# Antibody recognition of a putative transcriptional regulator

The surface covered by this antibody Fv is a patch of helices and connecting loops on a putative transcriptional regulator. It presents a tryptophan and a phenylalanine among small polar residues, with a histidine and several lysines.

Target sequence: MNVGKSIKVALAQKGMSQVELSKRMGFTHTWVSALANKKKASTATIEALATQFDMKVSEFIGLGED

Starting Fv: VH: QVQLVQSGAEVKKPGASVKVSCKAFGYTFTDYAIHWVRQAPGQGLEWVGWIEPYDGTTKYAQKFQGRVTMTRDTSISTAYMELSRLRSDDTAVYYCAREDERSSSNLLVVWGQGTMVTVSS VL: DIQMTQSPSSVSASVGDRVTIACRASQDVDDFLNWYQQRPGKAPQLLIYAADNLESGVPSRFSGSGSGTDFTLTINSLQPEDFATYYCQQFFLGRATFGGGTKLEIK

A model of the two together, with the target as the first chain:
């Protein structure tokens, strides 16, 4: 599981920037940048991200797998 | 050289509003979020919210939703926090603090000197 | 909002002592947990970020540990300047919450 990679791949697939994601989630852009560099996150974080990308949790996690 | 300078102390009656300013020096104002944190006399720190100066996006603690408004004027590198319908338990020192570039968490590294707001009946 | 419970609320200790301060989150915050020191009449200062990273210029007698919901700040061999109030702070999911603080007083 690589949450940071999942975020980067999902952003690319949706044509969305980290700034746009930060606005959608109600985060500062530095917080989103920090998350994009992490391998792990809590289930609450993963669910929130999957929701923002309109994905199932399994689909979102799968984006960051090699 | 990075510095946040806040406006002076305020004394207000219950029901009034207060607007505190926070002027930034020594860095590009629009690059970092400004947080507001308050501390009642003898009490702990309480987060009020943040503003992203580049577009004015805000987030407020649930307790303050509907009473707080955070704004900024990028032409003078200044953030503002306005708190309305003041109550005596709003008496506190209000700090502004800048988020740090180390994006592993929201680090509040640069703090203003604080602004005492006293609400007395 | 995520609640942060900090204990103890105060502690009396002597120079040279080791002090441990605990912080518990009401839900998993990963390592999004910072520690601040506040001396009387001053703004808070960052000590520890991301649970266990020492801020630049902070003495090595300070250390942080924990992840998820349970976090600890340890001060080894207390110095006179360490008598202050300490706060934990989480910033998970775009909202910050501080613990209630721990006042460290000279015995």
């Amino acid at each position: 599981m690589n949450v940071g990679k999942s975020i980067k791949v999902a952003l690319a697939q949706k044509g969305m920037s980290q700034v746009e994601l930060s606005k959608r989630m109600g985060f500062t852009h530095t917080w989103v940048s920090a998350l994009a560099n992490k391998k792990k996150a809590s289930t609450a974080t993963i669910e929130a991200l999957a929701t923002q990308f309109d994905m199932k949790v399994s689909e979102f996690i799968g984006l960051g797998e090699d | 050289q990075v510095q946040l300078v806040q406006s002076g102390a305020e004394v207000k009656k219950p029901g009034a509003s207060v607007k505190v300013s926070c002027k930034a020096f020594g860095y590009t104002f629009t690059d970092y979020a400004i947080h507001w944190v308050r501390q009642a006399p003898g009490q702990g720190l309480e987060w009020v919210g943040w503003i992203e100066p580049y577009d004015g996006t805000t987030k407020y603690a649930q307790k303050f939703q509907g009473r707080v408004t955070m704004t900024r004027d990028t032409s003078i590198s200044t953030a503002y926090m306005e708190l309305s319908r003041l109550r005596s338990d709003d008496t506190a020192v209000y700090y502004c603090a800048r988020e740090d570039e180390r994006s592993s968490s929201n680090l509040l590294v640069v703090w203003g000197q604080g602004t005492m707001v006293t609400v007395s009946s | 909002d995520i609640q942060m419970t900090q204990s103890p609320s105060s502690v009396s200790a002597s120079v040279g002592d080791r002090v441990t301060i605990a912080c518990r989150a009401s839900q998993d915050v990963d390592d999004f947990l910072n520690w601040y020191q506040q001396r009387p009449g001053k703004a808070p200062q960052l000590l520890i970020y991301a649970a266990d990273n020492l801020e630049s210029g902070v003495p090595s007698r300070f250390s942080g540990s924990g992840s998820g919901t349970d976090f600890t700040l340890t001060i080894n061999s207390l110095q006179p300047e360490d008598f202050a109030t300490y706060y934990c702070q989480q910033f998970f999911l775009g909202r910050a919450t501080f613990g209630g603080g721990t006042k460290l007083e000279i015995k």

Numbering runs sequentially along each chain, not by an antibody scheme. At the start, VH Trp50 lies against target Gly26, Phe27 and Thr28, while VL Phe32, Phe91 and Phe92 gather around target Trp31. Salt bridges join VH Asp55 to target Lys23 and VL Asp31 to target Lys38.

Structures and outcomes alike are computed rather than measured, with each effect judged by comparing the scores of predicted interfaces. Each variant is compared with its parent, the best design up to that point.

## VL leucine 93 to methionine

Changing VL leucine 93 to methionine is computed to be favorable, and the variant becomes the parent. In CDR-L3, leucine rests on target Phe27, whereas methionine also reaches target Trp31. Its flexible, polarizable side chain probably adapts better to the aromatic rings than a branched one.

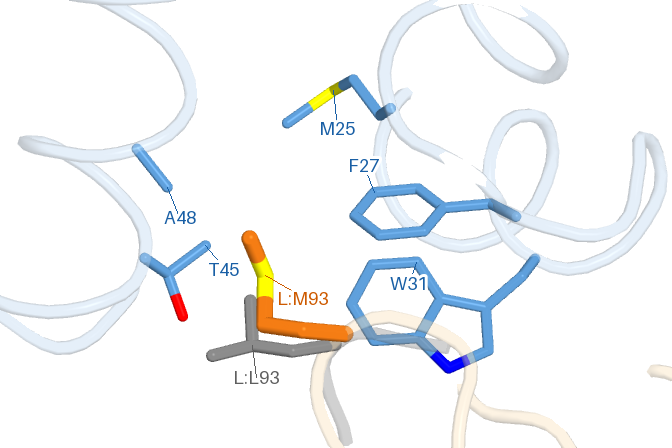
VL leucine 93 (gray) to methionine (orange), with target residues including Phe27, Trp31 and Thr45 in blue. Only one of the repeated predictions is pictured each time, with dashes for its possible hydrogen bonds; the description keeps to bonds found in a majority of the models.

## VH glutamate 52 to glutamine

With VH glutamate 52 changed to glutamine, predicted binding is reduced. This CDR-H2 glutamate touches target Thr28 and hydrogen-bonds to the backbone and side chain of target His29. Glutamine cannot be placed reliably, so a need for the carboxylate's charge or paired acceptors remains an inference.

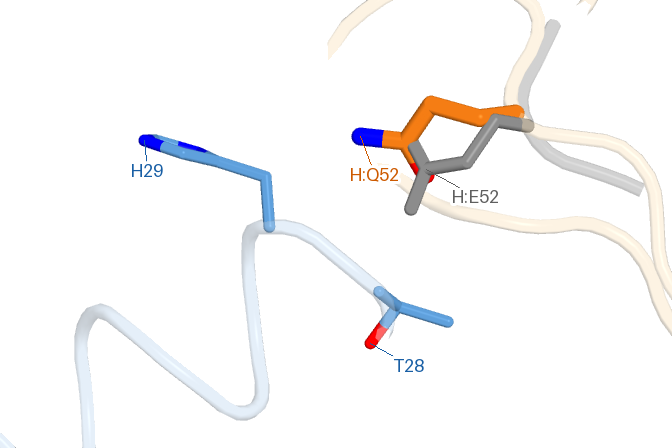
VH glutamate 52 to glutamine, beside target Thr28 and His29.

## VH glutamate 101 to leucine

Mutating VH glutamate 101 to leucine leaves predicted binding essentially unchanged, and the parent stays. In CDR-H3, hydrogen bonds to target Ser33 and the Ala34 backbone give way to packing against target Thr30 and Ala34. VH Glu99 also loses its bond to target Thr30. Nonpolar contact seems to offset the polar losses.

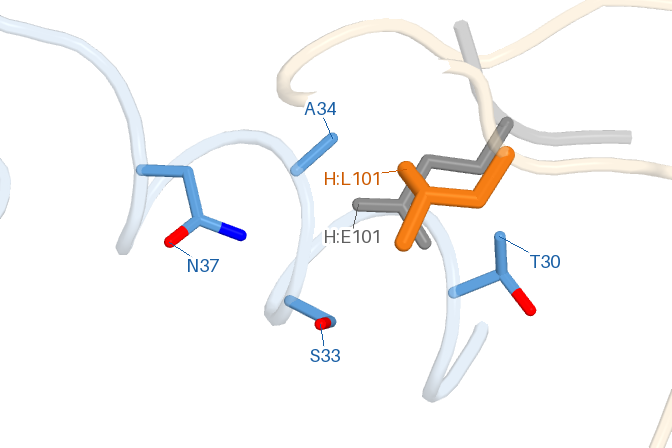
VH glutamate 101 to leucine, with target Thr30, Ser33, Ala34 and Asn37.

## VH serine 103 to phenylalanine

The variant taking VH serine 103 to phenylalanine is inferior by the score. The serine's backbone hydrogen bond to target Asn37 disappears, and the ring only grazes target Ala34. VH Ser105 gains packing, but VH Ser104 leaves target Lys38, and VH Asn106 and VL Met93 leave target Trp31. The added bulk appears to rearrange CDR-H3.

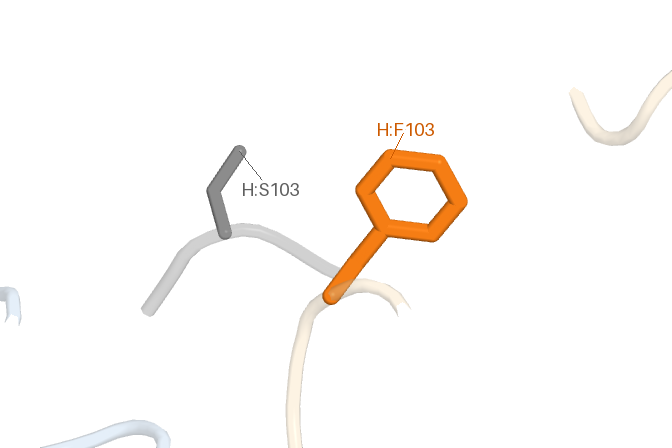
A close-up of VH serine 103 to phenylalanine.

## VH tryptophan 50 to arginine

Changing VH tryptophan 50 to arginine is predicted to be severely damaging. The CDR-H2 indole covers the target loop from Gly26 to Thr28, while arginine's position is uncertain. A flexible, charged side chain is presumably a poor substitute for that broad, flat surface.

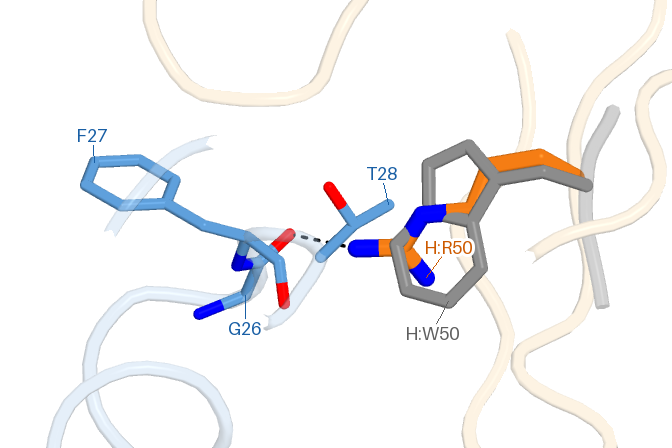
VH tryptophan 50 to arginine, with target Gly26, Phe27 and Thr28.

## VL aspartate 31 to glutamate

Lengthening VL aspartate 31 to glutamate is computed to be unfavorable. Either acid forms a salt bridge from CDR-L1 to target Lys38, but the variant loses the packing of VH Ser104 on that lysine and of VL Met93 on target Trp31. The extra methylene may preserve the charge pair at the cost of the surrounding fit.

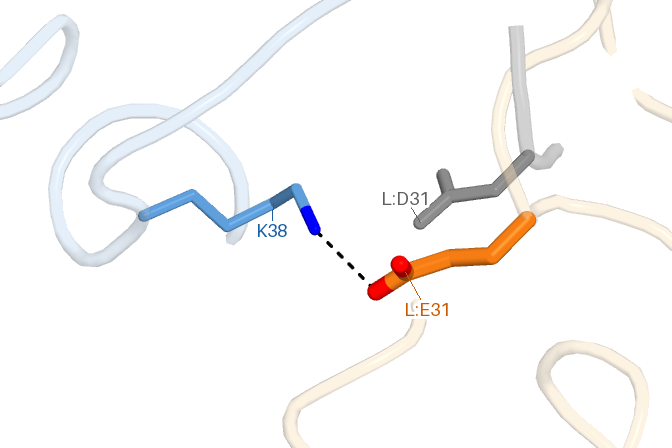
VL aspartate 31 to glutamate, near target Lys38.

## VL glycine 94 to phenylalanine

Predicted binding is reduced on changing VL glycine 94 to phenylalanine. The CDR-L3 glycine only brushes target Gly26 and Phe27, and the ring has no dependable placement. Crowding or backbone strain is plausible, but the contacts do not settle the cause.

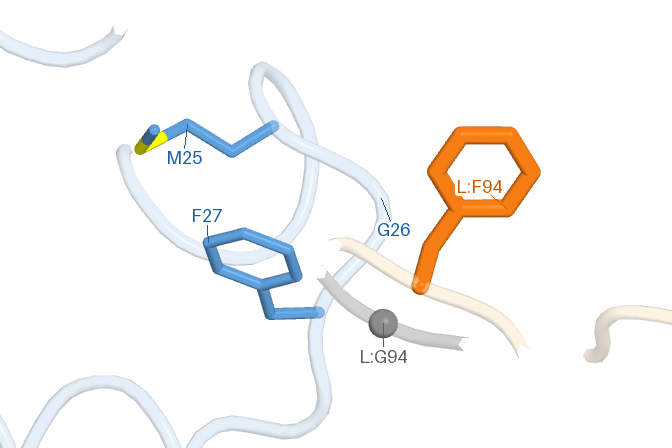
VL glycine 94 to phenylalanine, with target Met25, Gly26 and Phe27.

## VH asparagine 106 to threonine

Mutating VH asparagine 106 to threonine is predicted to be highly advantageous, and the mutation is carried forward. In the parent, this CDR-H3 asparagine hydrogen-bonds to the backbone and side chain of target Thr30 and touches target Trp31. Threonine simply packs against both, and VH Glu99 also gives up its bond to target Thr30. A compact fit apparently outweighs these hydrogen bonds, which must repay the cost of stripping water from polar groups.

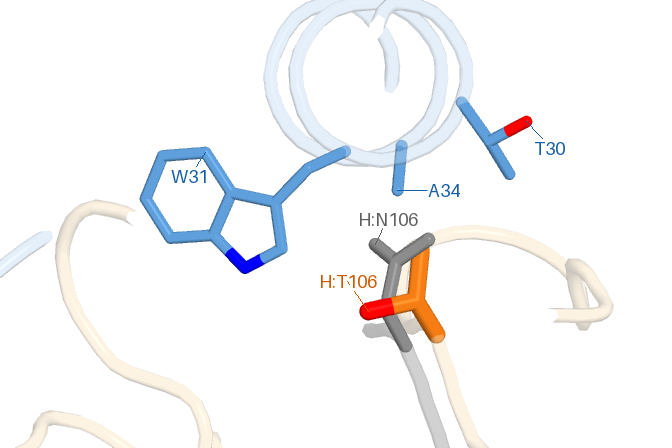
VH asparagine 106 to threonine, with target Thr30, Trp31 and Ala34.

## VL phenylalanine 92 to tyrosine

With VL phenylalanine 92 changed to tyrosine, predicted binding is improved, giving a new parent. The CDR-L3 phenylalanine makes only glancing contact with target Trp31, Ser42 and Thr45. Tyrosine rests on that threonine and hydrogen-bonds to its backbone and side chain. The hydroxyl likely anchors a loose ring. Elsewhere, VH Glu52 gains packing on target His29, and VH Ser104 loses a backbone bond to target Lys38.

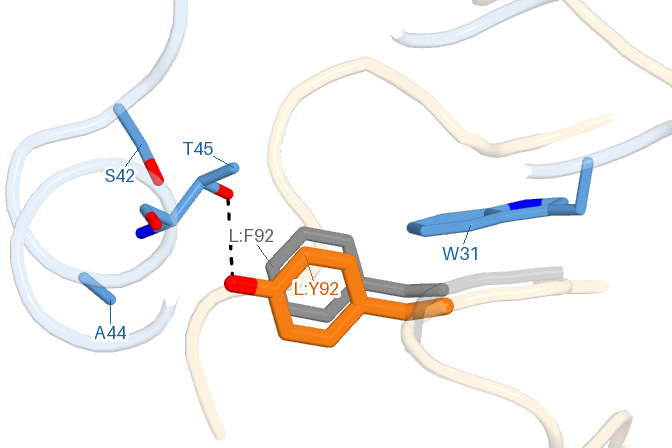
VL phenylalanine 92 to tyrosine, with target Trp31, Ser42, Ala44 and Thr45.

## VH aspartate 31 to histidine, tyrosine 54 to threonine and threonine 106 to serine

Combining VH aspartate 31 to histidine, tyrosine 54 to threonine and threonine 106 to serine is predicted to be tolerated, without displacing the parent. Target His29 loses a bond to the backbone of VH residue 31, in CDR-H1, and contact with VH residue 54, in CDR-H2. The serine still touches target Trp31 but no longer Thr30. A new bond from VH Glu101 to target Asn37 may compensate, though the individual effects cannot be separated.

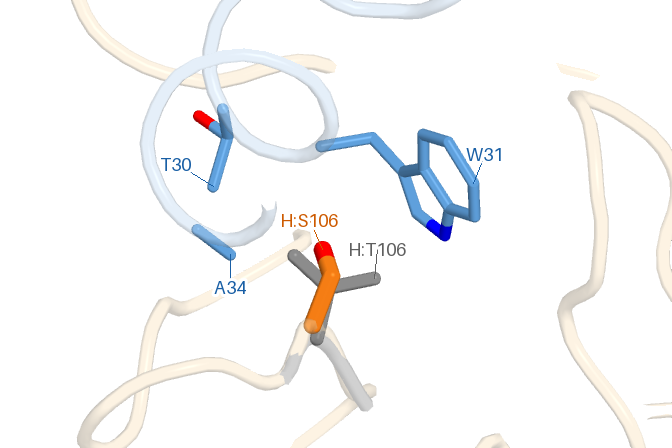
VH threonine 106 to serine, with target Thr30, Trp31 and Ala34.

## VH proline 53 to alanine, glutamate 101 to leucine and leucine 108 to phenylalanine

A variant joining VH proline 53 to alanine, glutamate 101 to leucine and leucine 108 to phenylalanine is superior by the score, and all three are kept. VH Leu101 retains the packing on target Thr30, Ser33 and Ala34 without glutamate's hydrogen bonds. VH positions 53 (CDR-H2) and 108 (CDR-H3) make no lasting target contact before or after, yet VL Phe32 now reaches target Leu35 and VL Tyr92 meets target Trp31. Since VH Leu101 alone is neutral in an earlier parent, the gain may reflect indirect loop adjustments, but no single mutation can be credited.

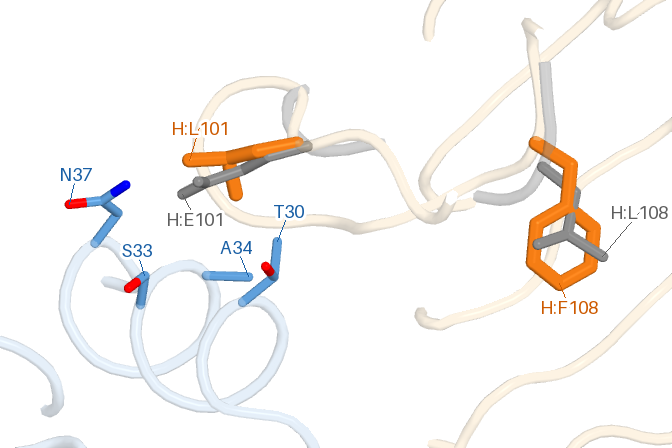
VH glutamate 101 to leucine and leucine 108 to phenylalanine, with target Thr30, Ser33, Ala34 and Asn37.

## VH threonine 106 to isoleucine

Changing VH threonine 106 to isoleucine is computed to be strongly unfavorable. Isoleucine keeps contact with target Thr30 and Trp31 and adds Ala34, while VL Phe32 loses target Leu35. Taken with the asparagine and serine results, this suggests a tight site suited to a small, hydroxyl-bearing residue. More contact need not mean a better fit.

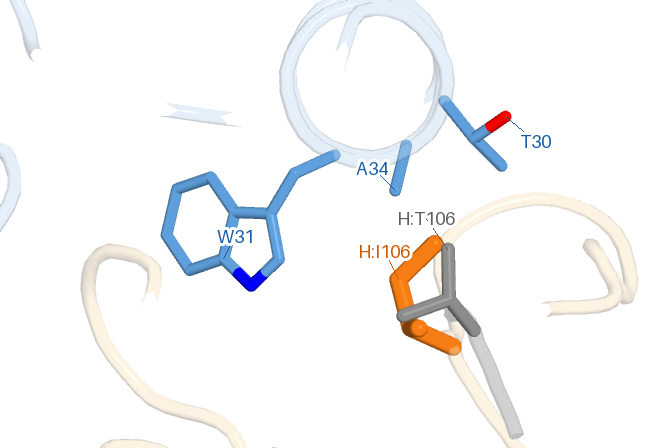
VH threonine 106 to isoleucine, with target Thr30, Trp31 and Ala34.

## VL methionine 93 to glutamine

Mutating VL methionine 93 to glutamine is predicted to be damaging. Both touch target Phe27 and Trp31, but glutamine misses target Thr45, which methionine reaches in this parent. VL Tyr92 gains a bond to target Ser42, whereas VL Asp30 loses its links to target Lys38 and Thr45, and VH Lys59 its packing on target Gly26. A polar amide probably suits the aromatic neighbors less well than a thioether.

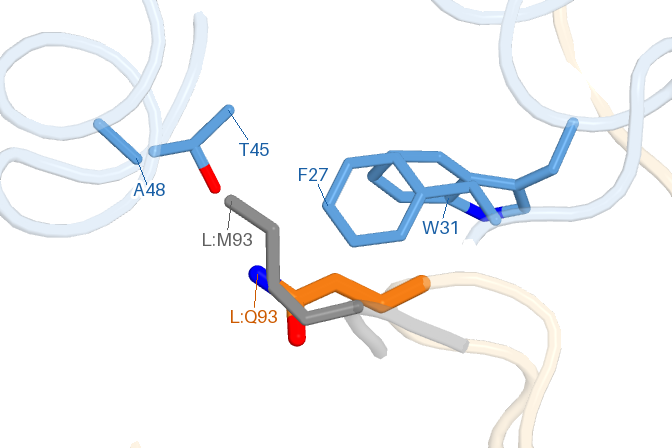
VL methionine 93 to glutamine, with target Phe27, Trp31, Thr45 and Ala48.

## VH aspartate 31 to serine, VH tyrosine 54 to arginine and VL phenylalanine 32 to methionine

When VH aspartate 31 to serine, VH tyrosine 54 to arginine and VL phenylalanine 32 to methionine are combined, predicted binding is sharply reduced. The serine lacks the backbone bond to target His29, and arginine contacts that histidine instead of target Val19. In CDR-L1, methionine keeps target Trp31 and Lys38 but loses Leu35. VH Glu52, Leu101 and Ser103 also shed contacts, suggesting a broad disturbance that cannot be assigned to one mutation.

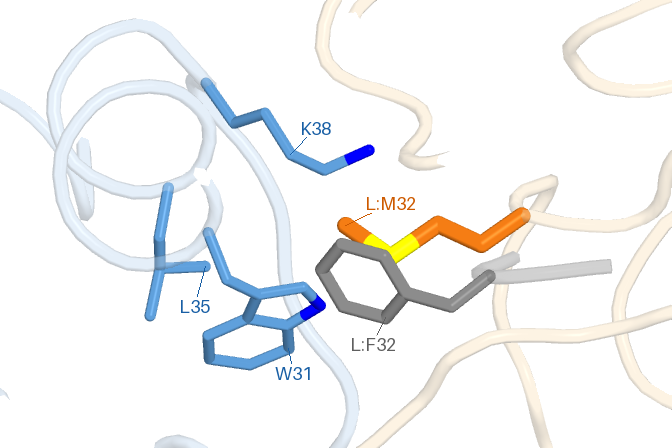
VL phenylalanine 32 to methionine, with target Trp31, Leu35 and Lys38.

## VH alanine 33 to methionine, VH tyrosine 54 to serine and VL methionine 93 to tryptophan

The variant with VH alanine 33 to methionine, VH tyrosine 54 to serine and VL methionine 93 to tryptophan is far inferior by the score. In the parent, the CDR-H1 alanine meets target Thr28, the tyrosine meets target Val19, and the methionine spans target Phe27, Trp31 and Thr45. None of the replacements can be positioned with confidence, so overfilling at the enlarged sites is only a possibility.

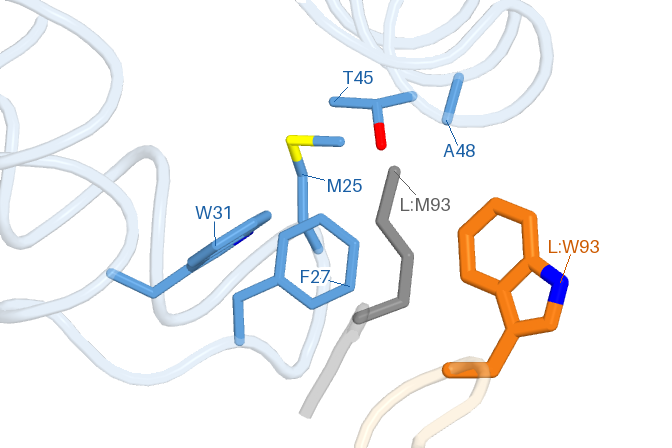
VL methionine 93 to tryptophan, with target Met25, Phe27, Trp31, Thr45 and Ala48.

## The resulting design

The best design carries VH Ala53, Leu101, Thr106 and Phe108 with VL Tyr92 and Met93. Its predicted binding is greatly improved over the start, and its interface is modelled with confidence.

Final Fv: VH: QVQLVQSGAEVKKPGASVKVSCKAFGYTFTDYAIHWVRQAPGQGLEWVGWIEAYDGTTKYAQKFQGRVTMTRDTSISTAYMELSRLRSDDTAVYYCAREDLRSSSTLFVVWGQGTMVTVSS VL: DIQMTQSPSSVSASVGDRVTIACRASQDVDDFLNWYQQRPGKAPQLLIYAADNLESGVPSRFSGSGSGTDFTLTINSLQPEDFATYYCQQFYMGRATFGGGTKLEIK

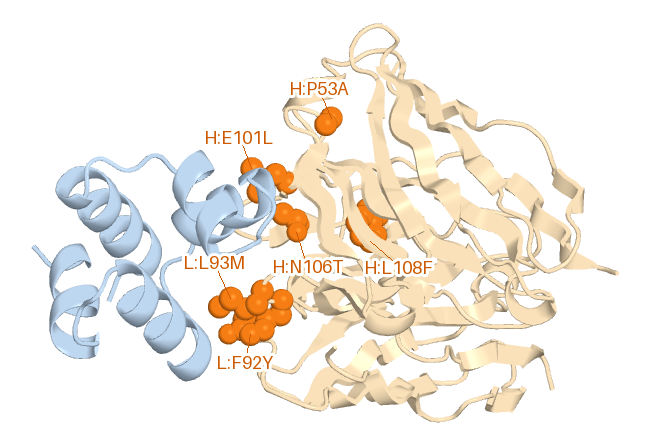
The final complex, with the target pale blue, the Fv pale orange and side chains that differ from the start as orange spheres.

## What this target wants from a binder

The predictions favor close packing around target Phe27 and Trp31. That means a broad aromatic at VH 50, a small hydroxyl-bearing residue such as threonine at VH 106, a flexible nonpolar methionine at VL 93, and a tyrosine at VL 92 that can also bond to target Thr45. VL Phe32 and Phe91 complete this cluster in the best model.

Around it, they favor glutamate at VH 52 for target His29 and the shorter aspartate at VL 31 for target Lys38. VH 101 accepts either glutamate or leucine.

They disfavor phenylalanine at VH 103 or VL 94, isoleucine at VH 106, arginine at VH 50, and glutamine at VH 52 or VL 93. On this surface, a substitute of similar charge or shape can still lower predicted binding.